Mutating a minibinder against protease synthase and sporulation negative regulatory protein PAI 1

The target was bacterial PAI 1: MSIRKATKKDLSRIAEIYVFNNRMNYWPIFKDDGFSFGELQVVTMVDNYFGKDEILKNILVYDDGLIKGFIEMKEREICKIYVDTFFQSKGIGKELMEYVINDYDANNLWALEKNEKAISFYIKHGFKLTGEKKFEEGTTEYLVHLTR

The starting binder was: MSDDDEKVIKAYEKLLKDIDEYYEKAMKSLIENGSSKEQREDIEEKRDILKKEAKYYISQLKKGKKISEEDKISLKNYMSYFIKYLIYIILEN

The predicted pose of the binder on its target:
Amino acid sequence: MSIRKATKKDLSRIAEIYVFNNRMNYWPIFKDDGFSFGELQVVTMVDNYFGKDEILKNILVYDDGLIKGFIEMKEREICKIYVDTFFQSKGIGKELMEYVINDYDANNLWALEKNEKAISFYIKHGFKLTGEKKFEEGTTEYLVHLTR
Amino acid sequence: MSDDDEKVIKAYEKLLKDIDEYYEKAMKSLIENGSSKEQREDIEEKRDILKKEAKYYISQLKKGKKISEEDKISLKNYMSYFIKYLIYIILEN
């Protein structure tokens, strides 16, 4: 089984996956070099978010000799699901998703409205749009709610 | 700016030059071999992000600003992975 609970030794790699994915997702929209490449840093995300015990204890990683993806849960909510941009489209996201559906009874999440591929992926896994929307904090982009 | 930072800048500058060279060749090969628009856009986005990040880091290091060792190594690794992928595209087509 490639999916396991995260440990403190995984923190830099988890943060790296998060940081680069967010640069790919947000820099083309906002073109904010200071945020994307200055404020958004591996060390900062470890220190201010992923390194907190209440966060880390709810993270699972996909590790087949290299950590290639992770998922953060909060009860039954999927808070974050990321696959390293160089290892996408290899079924890692599907494995993470199926694991949390089966073992955590995952039942809801929020996704960027414009991320059509992610929404299609969630729908294939039994999620449905609820019609709820909210702003992604600190942006002009909407998040949409999905439940299963 | 430290001697270590100067070495990091030179490494990024070499990687930027390599990205420019291999990106043009890989993209030409992808177009000639009928690659999907999605694959070409993904490669273009990765190139744009890596180049912007590298140029940002170079600028900050020249100003004497601190960047963590973890972040400096992460960028180097992603740039290197991207170049290897571009070379793979060139060689497989």

All structures and binding outcomes here were computed, and none was measured.

1. The first candidate was Glu38Leu + Glu45Leu + Tyr56Arg + Tyr78Phe. The binder's glutamates only grazed the target, whereas Tyr56 lay across target Asp33, Gly34, Phe37 and Gly38, and Tyr78 met target Glu16, Phe20 and Phe86 and hydrogen-bonded to Asp84. The short version: much worse predicted binding. No reliable complex emerged. Losing one tyrosine's ring and the other's hydroxyl may have mattered, but neither was tested alone.

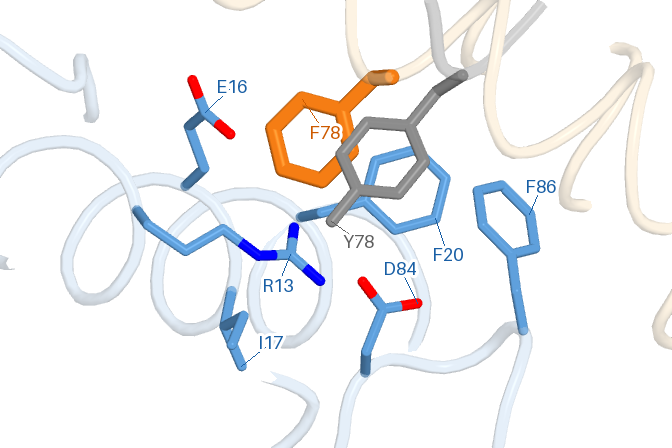
Tyr78Phe near target Glu16, Phe20, Asp84 and Phe86, with the old side chain gray, the new one orange and target residues blue. Here and below, any dashes link polar atoms that lie close in one sampled model; some don't hold up in repeat predictions, and the text doesn't count them.

2. Next came Leu50Phe + Tyr57Phe + Glu70Ile + Ser74Ile. Leu50 touched target Phe20, while the other three hydrogen-bonded to target Gln41, Ser12 and Glu16, respectively. This variant was predicted to lose much of its affinity. Phe50 reached target Phe86 and Ile74 met Phe20 and Val42, but those hydrogen bonds vanished, and greasy contact apparently did not compensate.

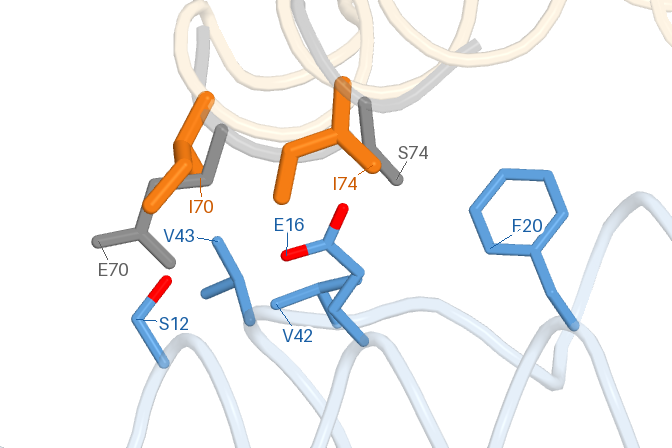
Ser74Ile and Glu70Ile beside target Ser12, Glu16, Phe20 and Val42.

3. Lys52Gln changed a helix 2 residue that rested against target Trp27 and Phe37 and formed a salt bridge with Asp33. The computed call: better. Glutamine kept the aromatic contacts and hydrogen-bonded to Asp33, so a neutral partner seemed sufficient, though the contacts did not explain the gain. This became the working design.

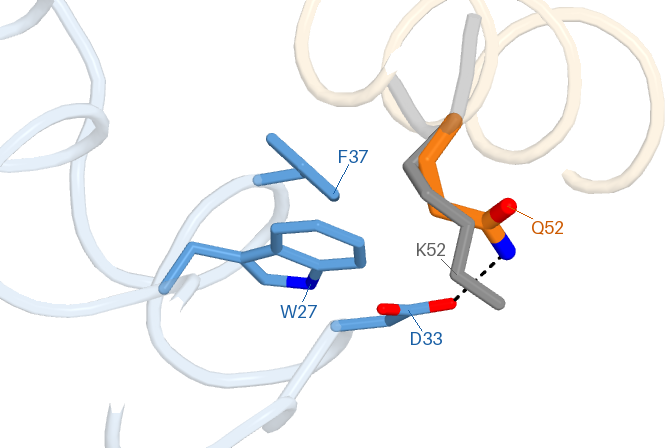
Lys52Gln among target Trp27, Asp33 and Phe37.

4. Asp71Asn altered a helix 3 residue that hydrogen-bonded to the backbone of target Val42 and Val43. With it installed, the model predicted a far inferior binder. Asparagine held only the Val42 bond. A carboxylate can accept hydrogen bonds on both oxygens, which probably suited these backbone NH groups at the start of a target helix.

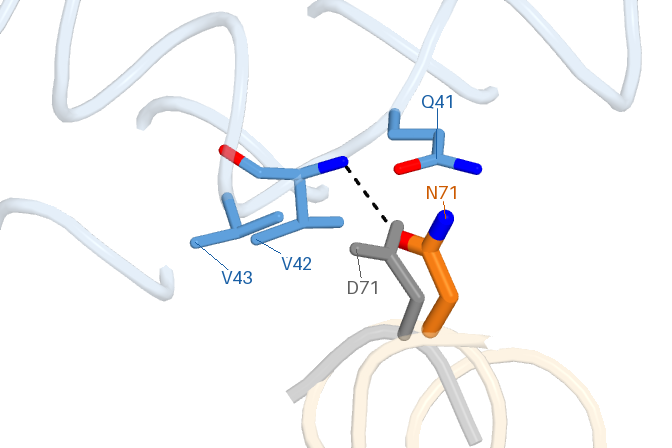
Asp71Asn beside target Gln41, Val42 and Val43.

5. Tyr81Gln replaced a helix 3 ring that leaned on target Phe86. This form was predicted to perform on a par with the working design. Glutamine still reached Phe86, suggesting that the ring was dispensable. The mutation was not kept.

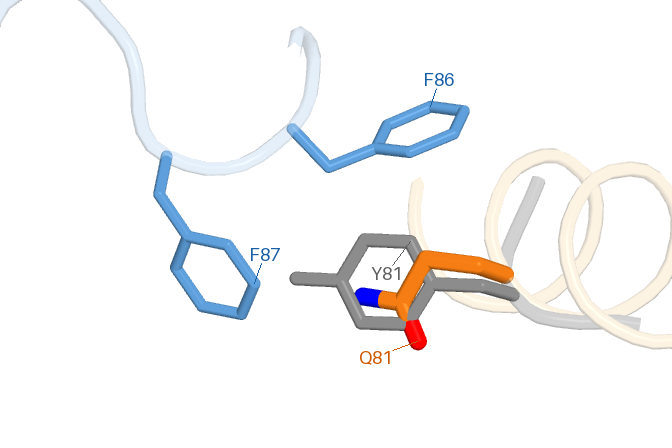
Tyr81Gln near target Phe86 and Phe87.

6. Tyr81Val put a small, branched residue at the same contact with target Phe86. In short, no change was predicted. Valine also touched Phe86, so the position looked tolerant, and tyrosine stayed for the moment.

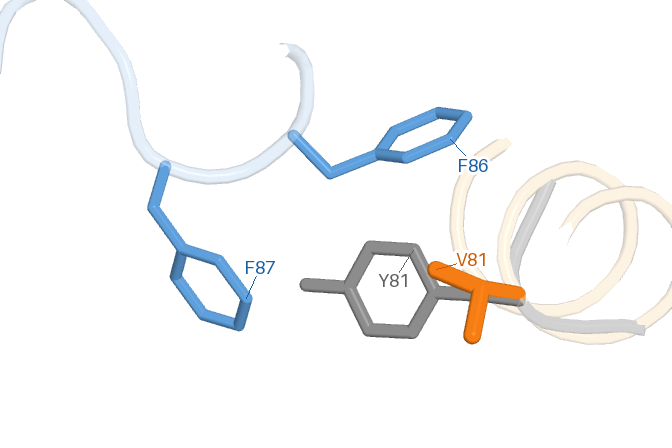
Tyr81Val near target Phe86 and Phe87.

7. Ile49Val trimmed a helix 2 residue surrounded by target Phe20, Arg23, Met24, Trp27, Pro28 and Phe37. The variant was expected to gain affinity. Valine retained Met24, Pro28 and Phe37, and binder Glu45 now met Met24 and Pro28. The smaller side chain may have let the helix settle more comfortably. It joined the working design.

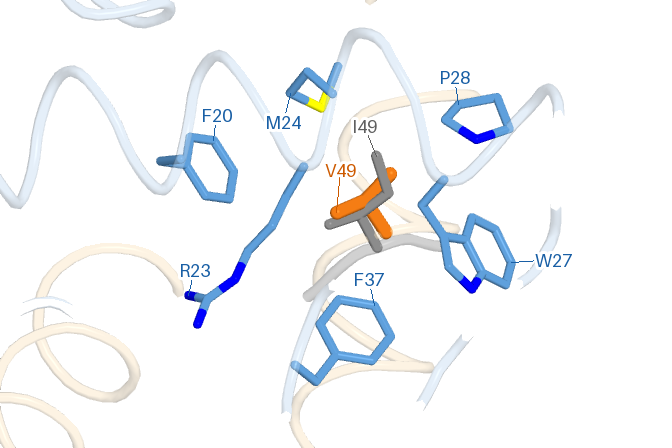
Ile49Val amid target Phe20, Arg23, Met24, Trp27, Pro28 and Phe37.

8. In Glu38Arg + Glu45Leu + Glu53Lys + Tyr56Leu, Glu38 had no stable partner, Glu45 touched target Met24 and Pro28, Glu53 formed a salt bridge with target Arg23, and Tyr56 covered the target's Asp33 to Gly38 stretch. The predicted verdict: far worse. The model found no trustworthy placement. Lysine facing Arg23 could have been repulsive, and leucine offered less surface than tyrosine, but these effects could not be separated.

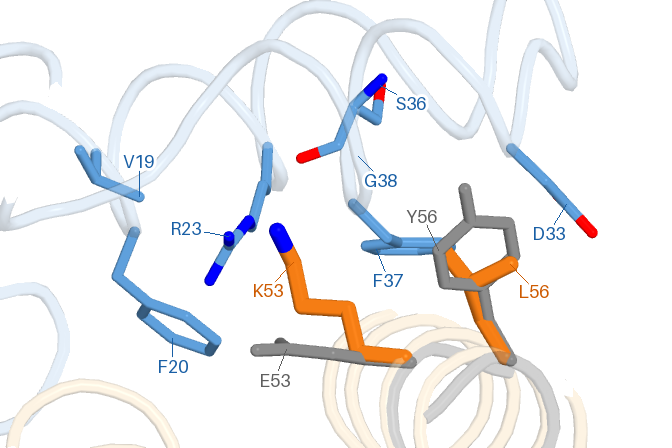
Glu53Lys and Tyr56Leu, overlaid on the earlier design's pose, near target Arg23, Asp33 and Phe37.

9. Ser68Lys lengthened a binder loop residue that touched target Val43. With lysine there, the modelled binder proved markedly inferior. The Val43 contact survived, but binder Asp71 lost its bond to that residue's backbone, and Leu50 left target Phe20. The long side chain probably disturbed the fit around Asp71.

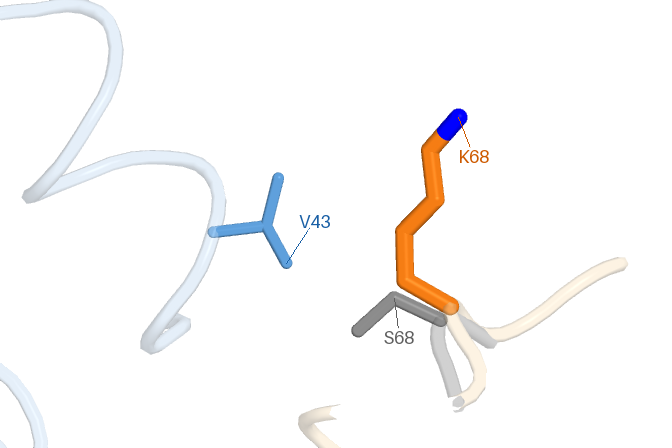
Ser68Lys beside target Val43.

10. Then came Leu50Phe + Tyr57Phe + Glu70Leu + Tyr81Gln. Leu50 touched target Phe20, Tyr57 now met Phe37 and hydrogen-bonded to Arg23 and Gln41, Glu70 grazed Ser12, and Tyr81 met Phe86. This form was computed to outperform the working design, and replaced it. Phe50 spanned target Phe20, Met24 and Phe86, Leu70 reached Ser12 and Val42, and Phe57 and Gln81 kept their ring contacts. Fuller hydrophobic packing plausibly helped, though no single mutation could be credited. Candidate 2 shared both phenylalanines, so its isoleucines at 70 and 74 became the suspects for its loss.

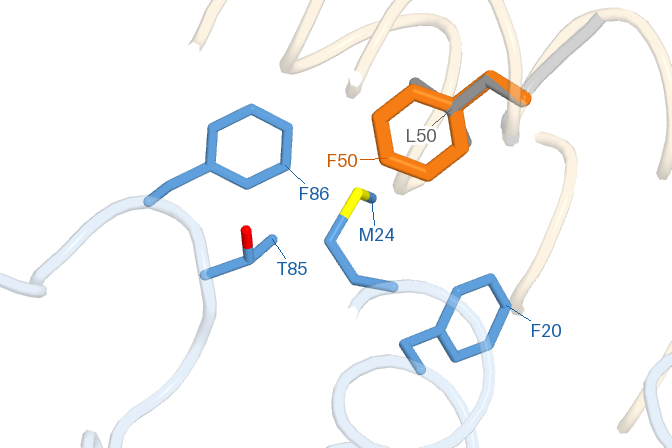
Leu50Phe among target Phe20, Met24, Thr85 and Phe86.

11. Glu53Met removed the charge that paired with target Arg23, at a position also touching Phe20 and Phe37. The upshot: predicted binding was unchanged. Methionine kept all those neighbors without the salt bridge, so packing could apparently stand in for charge. Glutamate stayed.

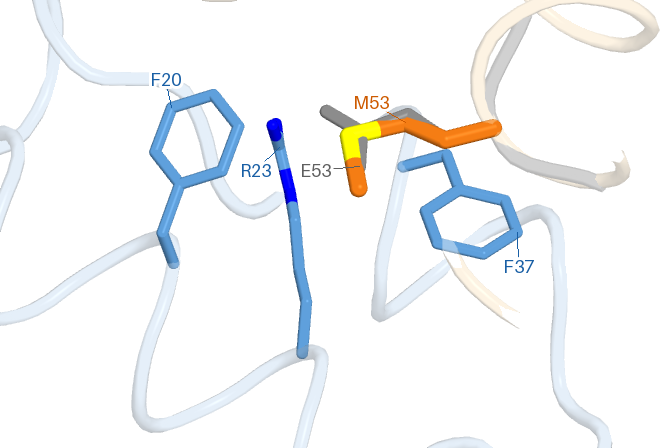
Glu53Met among target Phe20, Arg23 and Phe37.

12. Phe50Leu + Phe57Gln + Leu70Phe + Tyr78Trp changed the residues lying against target Phe20, Phe37 and Val42, along with the tyrosine now hydrogen-bonded to target Arg13 and Asp84. A large loss of affinity was predicted. Gln57 bonded to the Phe37 backbone and Phe70 added Glu16, but Leu50 made no lasting contact and Trp78 lost both hydrogen bonds. Binder Lys46 also lost its bond to target Thr85. Looser anchoring around target Phe20 and Asp84 was a plausible cause.

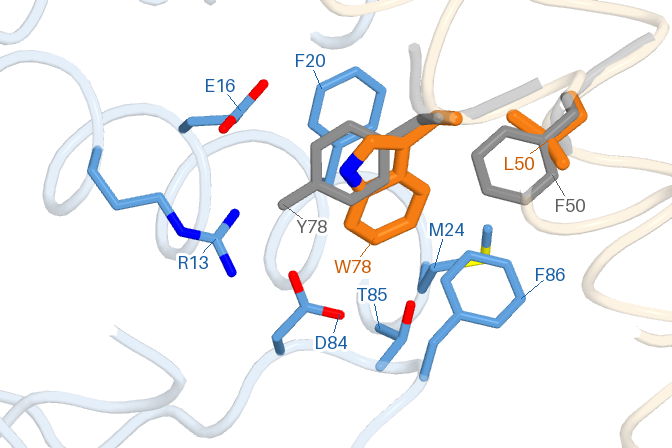
Tyr78Trp and Phe50Leu near target Arg13, Phe20, Met24, Asp84 and Phe86.

13. Gln52Arg restored a positive charge where glutamine touched target Trp27 and Phe37 and hydrogen-bonded to Asp33. The computed call: no difference. Arginine kept the aromatic contacts and made a salt bridge with Asp33, so charge alone seemed not to decide this position. Glutamine remained.

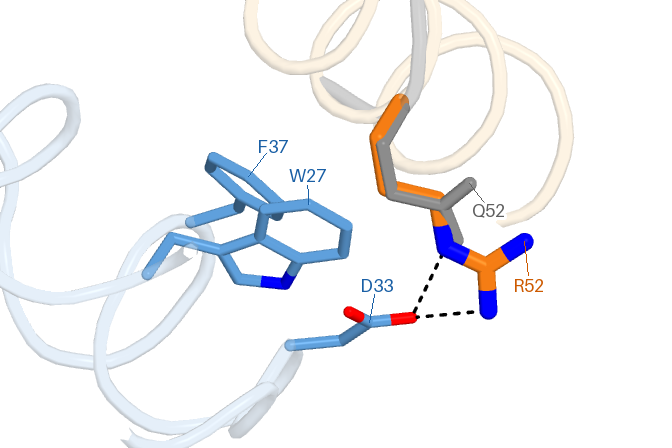
Gln52Arg among target Trp27, Asp33 and Phe37.

14. Asp71Arg + Ser74Trp + Leu75Met + Tyr78Lys rebuilt helix 3. Asp71 held the target backbone, Ser74 bonded to target Glu16, Leu75 touched Phe20, and Tyr78 bonded to Arg13 and Asp84. With these installed, the prediction was a much poorer binder. No dependable complex was found. Given candidate 4, losing Asp71 might have been enough, and tryptophan at 74 may have added crowding.

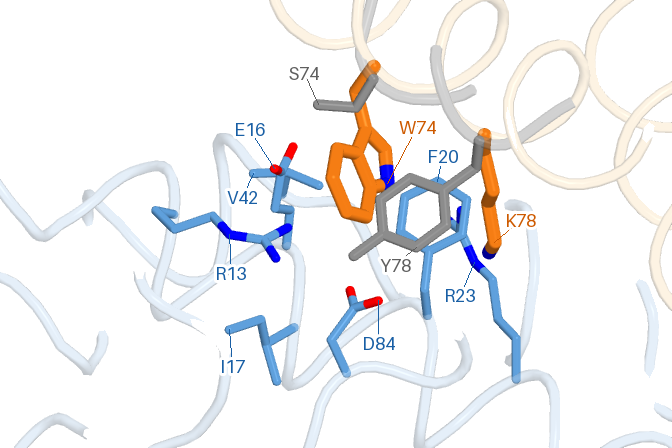
Tyr78Lys and Ser74Trp, overlaid on the earlier design's pose, near target Arg13, Glu16, Phe20 and Asp84.

15. Phe57Tyr returned a hydroxyl to the ring resting on target Phe37. This form was expected to match the working design. Hydrogen bonds to target Arg23 and Gln41 reappeared, but perhaps only repaid the cost of taking those groups out of water. Phenylalanine stayed.

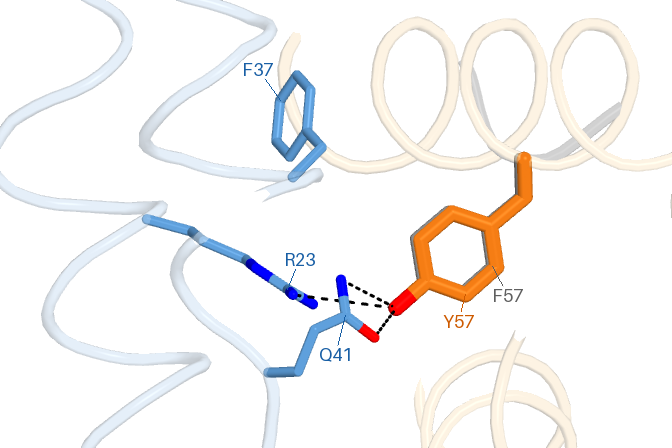
Phe57Tyr near target Arg23, Phe37 and Gln41.

16. In Val49Phe + Glu53Ile + Tyr56Leu + Gln81Phe, Val49 touched target Arg23, Met24 and Pro28, Glu53 paired with Arg23, Tyr56 covered the Asp33 to Gly38 stretch, and Gln81 met Phe86. In brief, the model predicted far weaker binding. Phe81 added target Phe87, but Ile53 lost the salt bridge and Leu56 kept only Phe37. Phe49 reached target Phe20 while binder Phe50 lost it. Crowding at 49 and reduced coverage at 56 were plausible contributors.

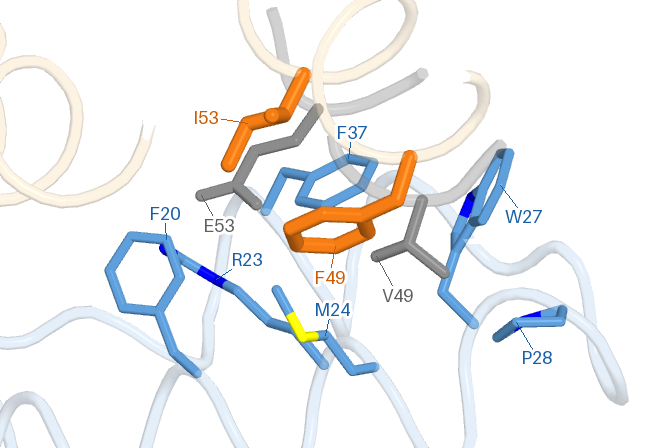
Val49Phe and Glu53Ile among target Phe20, Arg23, Met24 and Phe37.

The best design was candidate 10, carrying Ile49Val + Leu50Phe + Lys52Gln + Tyr57Phe + Glu70Leu + Tyr81Gln. It was predicted to bind far better than the start, with a confidently modelled interface.

Its sequence was: MSDDDEKVIKAYEKLLKDIDEYYEKAMKSLIENGSSKEQREDIEEKRDVFKQEAKYFISQLKKGKKISELDKISLKNYMSQFIKYLIYIILEN

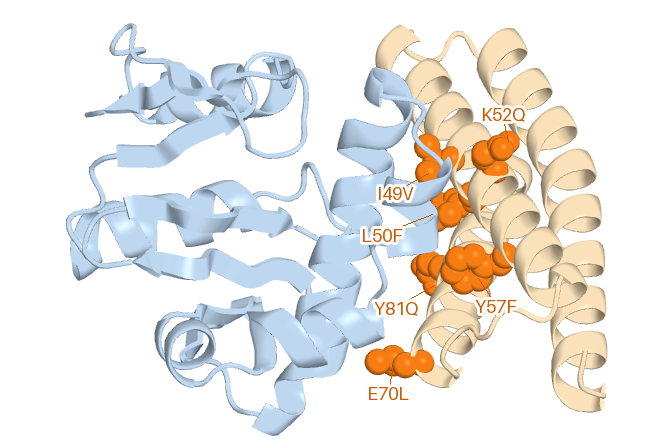
The final complex, with the target pale blue, the binder pale orange and side chains differing from the start as orange spheres.

The predictions favored hydrophobic cover for target Phe20, Met24, Phe37 and Phe86, held by precise polar contacts. On binder helix 2, that meant a small valine at 49, glutamine or arginine at 52, glutamate or methionine at 53, and phenylalanine or tyrosine at 57, with Lys46 bonding to target Thr85. On helix 3, it meant aspartate at 71 for the target's Val42 and Val43 backbone, while position 81 accepted varied side chains. Phe50, Leu70, Tyr56, Ser74 and Tyr78 also appeared worth keeping, although that evidence came only from combined mutations.

The predictions spoke most clearly against asparagine at 71 and lysine at 68. More tentatively, they disfavored bulk at 49 or 74, a positive charge facing target Arg23, and replacing the tyrosines at 56 or 78.